# A minibinder for an archaeal PIN domain-containing protein

The starting design is a helical minibinder of 84 residues, and the modelling cannot settle how it sits on its target, a PIN domain-containing protein from Archaea. All structures and shifts in binding described here are computed, and none has been checked by experiment.

Target sequence: MNVLLDSSFIISCVRARIDFLSQLEEQGFKVQVPREVLQEMKDLKMRDKTSREDRISIDVALEMFERRKVKKMSIGVESVDDFLIKKGNEGYYIATLDAGIKNRIPNKVVIFSSKDRVGIEGQ

Starting binder sequence: SLYEELLRAARDVLATIKDPDDREDFRRIMESVEKPEHIKEENFELAEDMFEDIQKLGDPELERAFRRFRDLAREVLDEVERAQ

A model of the two together, with the target as the first chain:
Amino acid sequence: MNVLLDSSFIISCVRARIDFLSQLEEQGFKVQVPREVLQEMKDLKMRDKTSREDRISIDVALEMFERRKVKKMSIGVESVDDFLIKKGNEGYYIATLDAGIKNRIPNKVVIFSSKDRVGIEGQ
Amino acid sequence: SLYEELLRAARDVLATIKDPDDREDFRRIMESVEKPEHIKEENFELAEDMFEDIQKLGDPELERAFRRFRDLAREVLDEVERAQ
Repeated sequence: MNVLLDSSFIISCVRARIDFLSQLEEQGFKVQVPREVLQEMKDLKMRDKTSREDRISIDVALEMFERRKVKKMSIGVESVDDFLIKKGNEGYYIATLDAGIKNRIPNKVVIFSSKDRVGIEGQ
Repeated sequence: SLYEELLRAARDVLATIKDPDDREDFRRIMESVEKPEHIKEENFELAEDMFEDIQKLGDPELERAFRRFRDLAREVLDEVERAQ
């Protein structure tokens, strides 16, 4: 099973202290992160209005992805949202908090309401 | 022209990549240089991020080809920005 991560999902997991990489790997996922998602996070870290907690969470996530050698891939000229919707309709799971994306794909990875686990929506 | 040199360097990288997943990854980056109006600082940053991964592979031929591409992309970006 393949899963693509978006920025909001990653940041929210780190803030909640969820080890989402280990949890997704235990569920049989091959985790991938688009380079454009990583760049969105780096850009967000540099904005003046970004909270200190979000900046720390981004740094933690970026270090974790490097340490764990998480597979990276490029989107290209499409928007992040359009690409994620396209891949989600091609059999990928999409890990996102964005209702606009979730409503347009069949296979979703979410943060459960308990805030300590991630997994397939409806399980 | 500098742009034509960039396109040749991109094709050389593509021909040198051995891993099919890395080849597809780079092909998507190439989309950002197929039209001069798409050459922007954020596109260069994506190429630089991939170059860091390429350096870890221990493939000197690929590293040289990618470095030439990266350097030309910087030169083209600088030229495009001066024209704005």

Each mutant is made from the best design so far and compared with it. Target residues are always marked as such, and all others belong to the binder.

## The surfaces of helices 2 and 3

Does p.Asp25Ser damage the interface? Asp25 lies in helix 2, with no partners that can be assigned in the starting design. Yes, binding likely suffers, and Asp25 stays. The mutant cannot be placed reliably either, so contacts do not explain the cost of removing this negative charge.

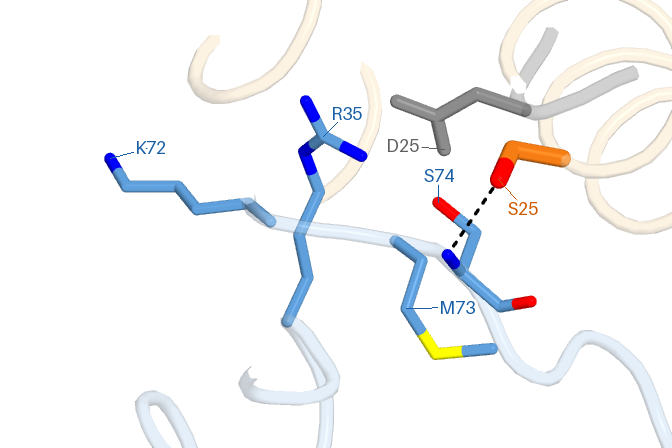
The p.Asp25Ser change, with the old side chain in gray, the new one in orange and target Arg35, Lys72, Met73 and Ser74 in blue. Here and below, any dashes link polar atoms that lie close in one sampled model; the discussion ignores those that don't recur across predictions.

Does p.Ser32Asp + p.Glu45Phe match, exceed or fall short of the starting design? Ser32 is in helix 2 and Glu45 in helix 3, both with unknown contacts. Predicted binding falls short, and the pair is dropped. The binder's position remains uncertain, and the added charge and added aromatic ring cannot be judged separately.

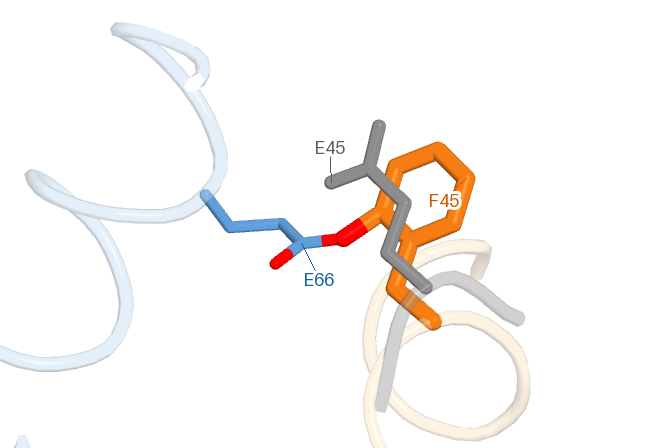
The p.Glu45Phe change near target Glu66, with the old binder laid onto the new pose.

What does p.Asp49Leu do to binding strength? Asp49, in helix 3, also has no dependable contacts to begin with. Predicted strength is about the same, so the change is not kept. Leu49 rests against target Arg35 and Gln39, but this packing brings no clear advantage.

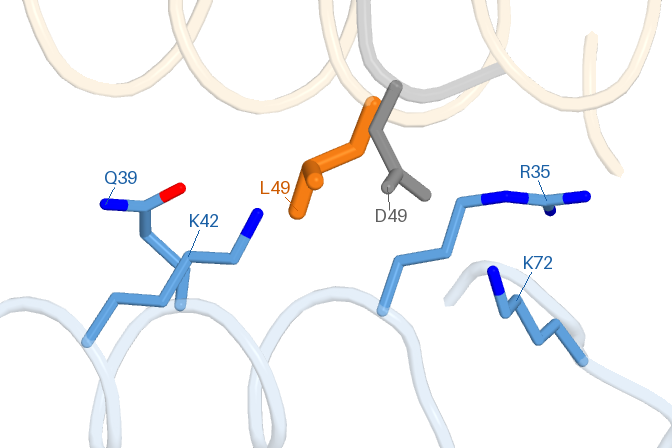
The p.Asp49Leu change with target Arg35, Gln39, Lys42 and Lys72.

Would p.Asp21Glu make the binder better or worse? What Asp21 touches from helix 2 is unresolved at this stage. Neither, according to the prediction, and Asp21 stays. Glutamate carries the same charge on a longer side chain, and the binder still finds no well-defined position.

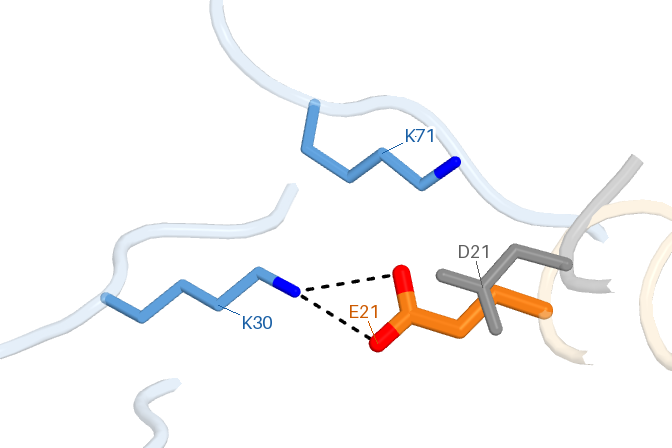
The p.Asp21Glu change with target Lys30 and Lys71.

Does p.Glu45Lys harm the interface? It reverses a charge on helix 3, where the glutamate has no established partner. No, it likely benefits binding, and this becomes the best design so far. The binder now has a defined pose, with Lys45 against target Gln39. A positive side chain plausibly suits this target helix, which also carries the acidic target residues Glu40 and Asp43.

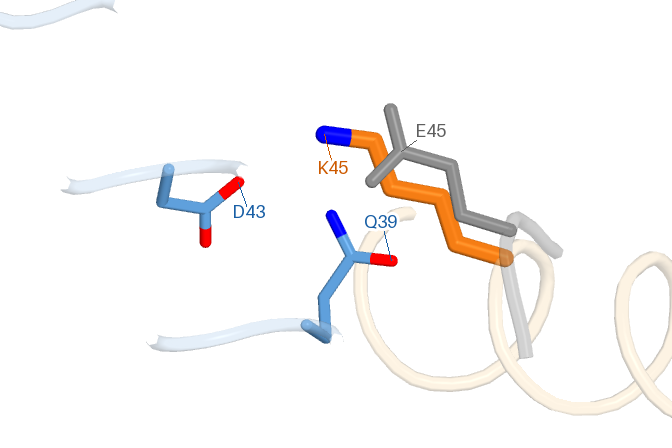
The p.Glu45Lys change with target Gln39 and Asp43.

## Along the target loop from Lys71 to Val77

Does p.Glu31Phe + p.Asp53Leu retain, exceed or fall short of the binding of the best design so far? Glu31, in helix 2, packs against target Val77 and hydrogen-bonds to its backbone, while Asp53, in helix 3, forms salt bridges with target Arg35 and Lys72. It falls far short in the prediction and is discarded. The pose becomes uncertain again. Hydrophobic side chains cannot replace those polar bonds, which may explain the loss, though neither change is tested alone.

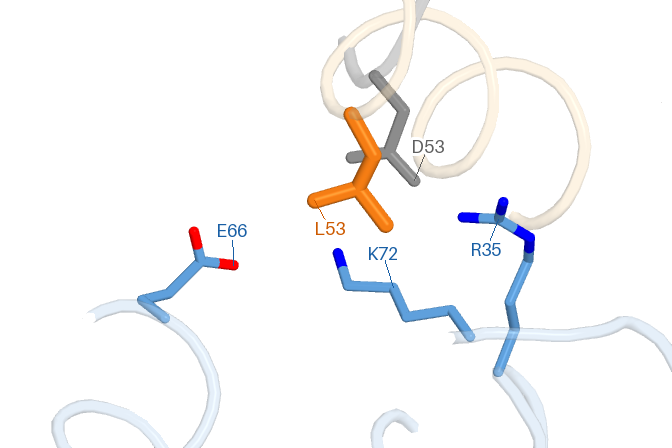
The p.Asp53Leu change with target Arg35, Glu66 and Lys72, the mutant laid onto the earlier design's pose.

How does p.Ser32Thr affect binding strength? Ser32 only grazes target Val77. Predicted strength increases, and Thr32 is carried forward. It packs against target Gly76. Threonine keeps the hydroxyl and adds a methyl group, which probably fills space beside a loop residue that has no side chain.

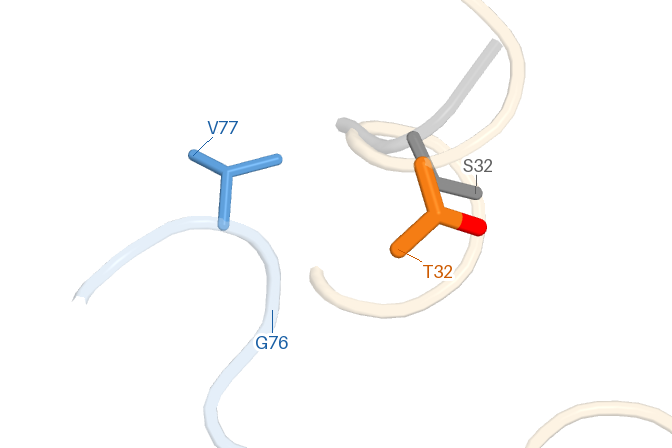
The p.Ser32Thr change with target Gly76 and Val77.

Would p.Asp21Ile + p.Asp25Gly help or hurt? Asp21 packs and forms a salt bridge with target Lys71. Asp25 pairs with target Arg35, leans on target Met73 and hydrogen-bonds to both backbone and side chain of target Ser74. Modelled binding is far worse, so both aspartates stay. Ile21 still touches target Lys71, but Gly25 hardly reaches target Ser74, and Glu31 loses its bond to the loop. A new salt bridge from Asp19 to target Lys71 apparently cannot make up for the missing polar network.

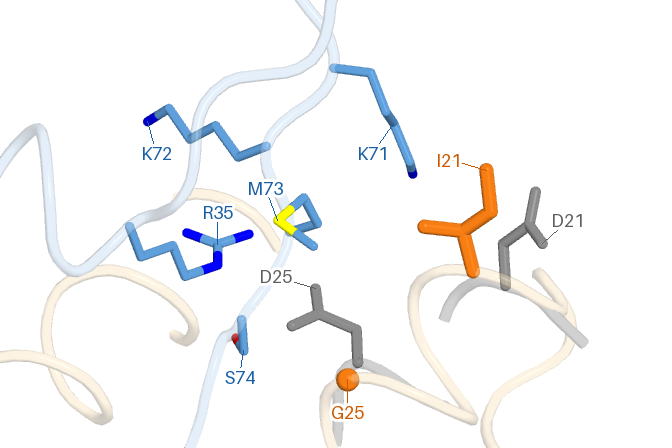
The p.Asp21Ile + p.Asp25Gly changes with target Arg35 and target Lys71 through Ser74.

Does p.Arg28Tyr match, beat or trail the best design so far? Arg28, in helix 2, hydrogen-bonds to the backbone of target Ser74 and packs against target Ser74, Ile75 and Phe83, close to the like charge of target Lys87. It is predicted to trail, and is set aside. Tyr28 keeps only the packing with target Ser74 and Ile75. The rigid ring may fit this surface poorly, even though it relieves a possible repulsion.

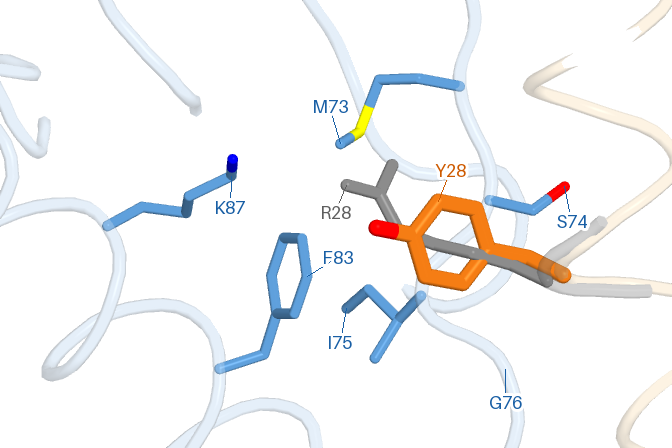
The p.Arg28Tyr change with target Ser74, Ile75, Phe83, Lys87 and their neighbours.

## Helix 3 and the loop leading into it

What is the impact of p.Leu46Val on binding strength? Leu46, in helix 3, lies against target Arg35 and Glu36. Computed strength increases, and Val46 joins the best design so far. Valine touches the same residues, while Glu31 loses its bond to target Val77 and Asp53 comes near the like charge of target Glu66. These contacts do not explain the gain, although the smaller side chain may fit more comfortably.

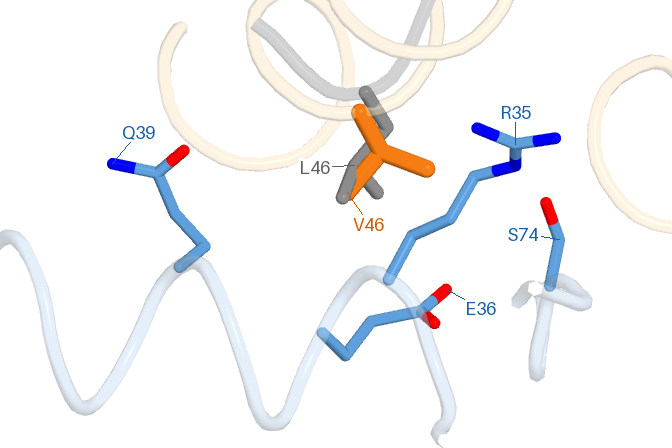
The p.Leu46Val change with target Arg35, Glu36, Gln39 and Ser74.

Does p.His38Val weaken the interface? His38 sits in a binder loop and rests on target Val77. Yes, binding is expected to suffer, and His38 stays. Val38 makes no lasting contact with the target, suggesting that a short, branched side chain cannot stand in for histidine's flat, polar ring.

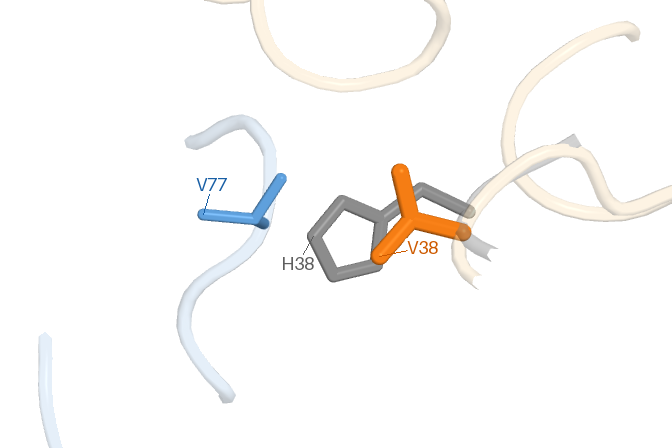
The p.His38Val change with target Val77.

Would p.Lys45Arg leave binding better or worse? Lys45 touches target Gln39 and now also forms a salt bridge with target Asp43. Neither, in the model, so lysine remains. Arg45 keeps the salt bridge without the packing, which suggests that positive charge matters more here than exact shape.

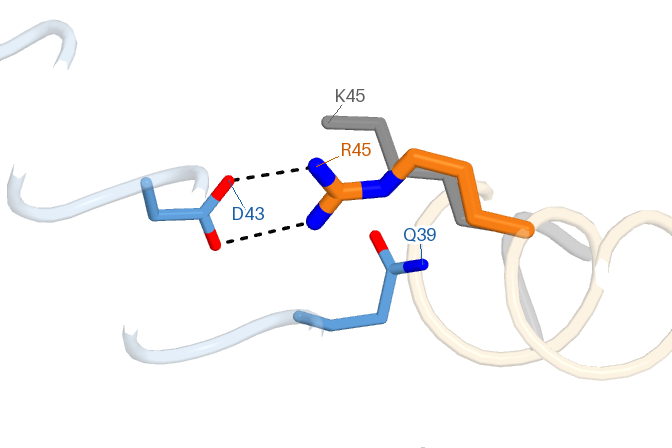
The p.Lys45Arg change with target Gln39 and Asp43.

## Around target Arg35, Asp43 and Ser74

Is the interface damaged by p.Asp25Asn + p.Asp49Ser? Asp25 links target Arg35 with target Met73 and Ser74, and Asp49 forms salt bridges with target Arg35, Lys42 and Lys72. Yes, binding likely weakens, and neither change is kept. Asn25 still packs along the loop and hydrogen-bonds to the backbone of target Lys72 and Ser74, but Ser49 merely brushes target Arg35. Removing both negative charges from this basic patch is the probable cause, with each one's share unknown.

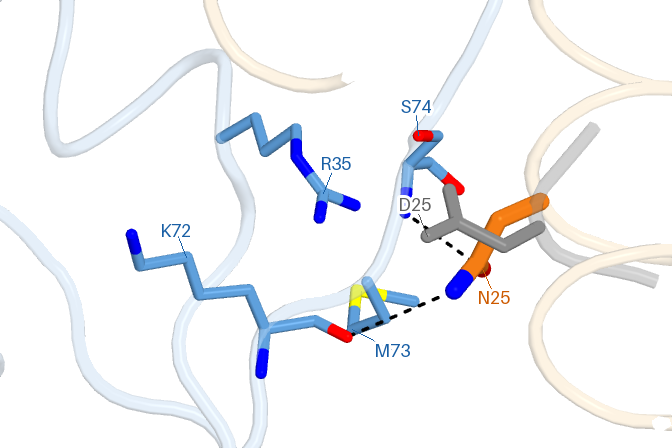
The p.Asp25Asn change with target Arg35, Lys72, Met73 and Ser74.

Does p.Arg28Gly + p.Glu42Arg equal, exceed or fall below the best design so far? Arg28 still contacts target Ser74, Ile75 and Phe83 near target Lys87, whereas Glu42, in helix 3, has no consistent partner. Predicted binding exceeds it, and both changes are carried forward. Arg42 packs against target Gln39 and Glu40 and takes over from Lys45 in pairing with target Asp43. Gly28 only skims the loop, yet Asp25, Glu31 and Asp49 gain backbone-mediated hydrogen bonds, even as Asp49 loses its bridge to target Lys72. The benefit could come from the new arginine, from room for the loop to settle, or from both.

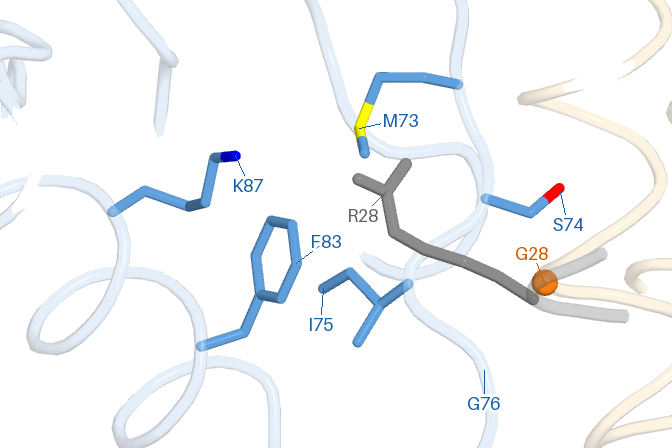
The p.Arg28Gly change with target Met73 through Gly76 and target Phe83 and Lys87.

What happens to binding strength with p.Asp21Asn + p.Asp25Arg? Asp21 pairs with target Lys71, while Asp25 engages target Arg35, Met73 and Ser74. Predicted strength drops sharply, and the pair is rejected. No reliable pose remains. Arg25 would plausibly repel target Arg35, and neutral Asn21 cannot form a salt bridge, so either change may contribute.

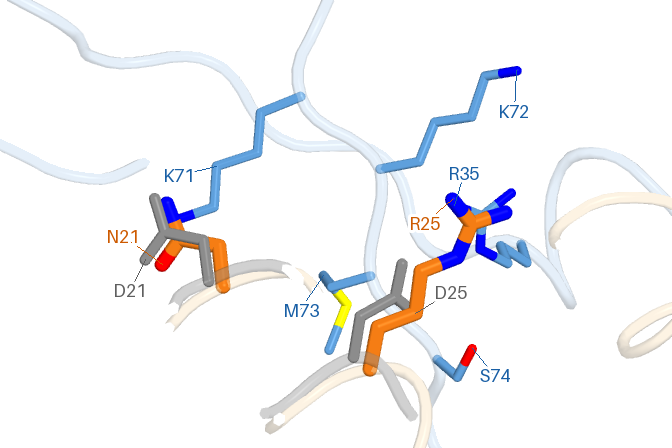
The p.Asp21Asn + p.Asp25Arg changes with target Arg35 and target Lys71 through Ser74, the mutant laid onto the earlier design's pose.

## Around target Gly76, Val77 and Lys42

Would p.Thr32Lys improve or worsen binding? Thr32 sits against target Gly76. Neither is predicted, and threonine stays. Lys32 keeps that packing, hydrogen-bonds to the backbone of target Gly76 and forms a salt bridge with target Glu36, while Arg42 loses touch with target Gln39. The cost of immobilising a flexible, well-hydrated lysine may cancel the added bonds.

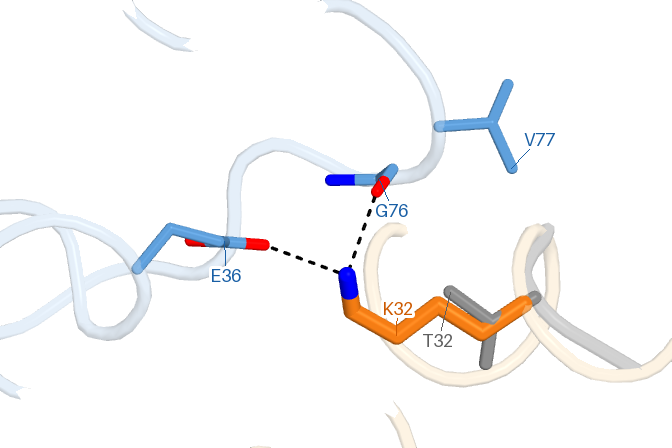
The p.Thr32Lys change with target Glu36, Gly76 and Val77.

Does p.Asp49Tyr hurt the interface? Asp49 forms salt bridges with target Arg35 and Lys42, and its backbone hydrogen-bonds to that arginine. No, binding likely holds, though without a gain Asp49 is retained. Tyr49 packs against target Arg35, Leu38, Lys42 and Lys72, and Lys45 regains its bridge to target Asp43. Broad packing seems able to replace charge pairing here, in keeping with the earlier leucine mutant.

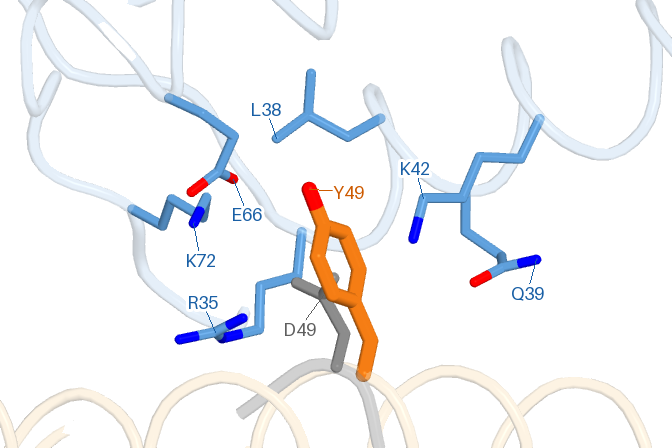
The p.Asp49Tyr change with target Arg35, Leu38, Lys42, Lys72 and their neighbours.

Does p.His38Leu retain, surpass or fall short of the current binding? His38 still rests on target Val77. It is computed to fall short, and is not kept. Leu38 also touches target Val77, while Arg42 loses its packing with target Gln39. Together with the valine mutant, this suggests that histidine's shape or polarity offers something beyond simple hydrophobic contact.

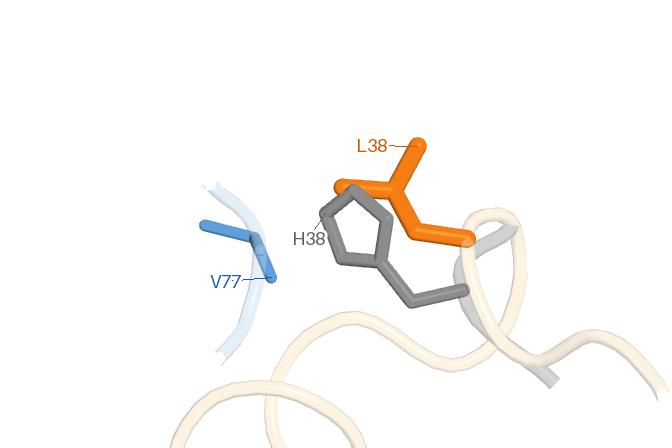
The p.His38Leu change with target Val77.

How does binding strength respond to p.Glu31Pro? Glu31 hydrogen-bonds to the backbone of target Val77. Modelled strength decreases greatly, so Glu31 stays. Pro31 has no stable target contact, Ile29 and Thr32 lose their packing against the loop, and the backbone of Asp25 loses its bond to target Ser74. Proline lacks the backbone hydrogen that a helix relies on, so it probably distorts helix 2 and displaces its neighbours.

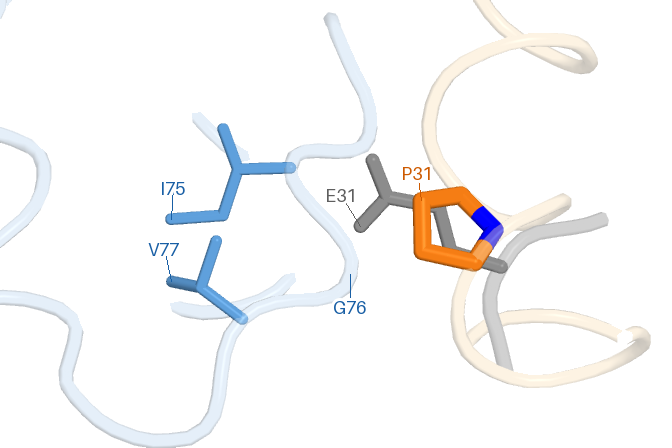
The p.Glu31Pro change with target Ile75, Gly76 and Val77.

## The whole interface

The best design overall is p.Arg28Gly + p.Ser32Thr + p.Glu42Arg + p.Glu45Lys + p.Leu46Val. It is predicted to bind far better than the starting design, with a confidently modelled interface.

Final binder sequence: SLYEELLRAARDVLATIKDPDDREDFRGIMETVEKPEHIKERNFKVAEDMFEDIQKLGDPELERAFRRFRDLAREVLDEVERAQ

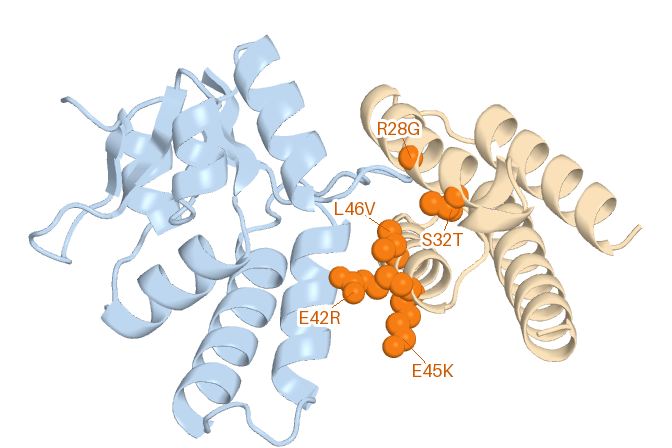
The final complex, with the target in pale blue, the binder in pale orange and side chains that differ from the start as orange spheres.

The predictions favor a binder that matches two differently charged patches. Acidic Asp21, Asp25, Asp49 and Asp53 face the basic patch of target Arg35, Lys42, Lys71 and Lys72, with Asp25 also gripping target Ser74. Position 49 tolerates leucine or tyrosine too. Positive side chains at positions 42 and 45 suit the acidic patch around target Gln39, Glu40 and Asp43, and Lys56 pairs separately with target Glu66.

Close fit completes the modelled interface. Compact Val46, along with Met50, packs against target Arg35. The target loop is lined by Ile29, Glu31, threonine or lysine at position 32, and histidine at position 38. Glycine at position 28 is favored in combination with Arg42, but is untested alone.

The predictions argue against proline at position 31, tyrosine at position 28, valine or leucine at position 38, and loss of the acid at position 25. Paired changes that strip the acids from positions 21 and 25, or from 31 and 53, are expected to be especially costly.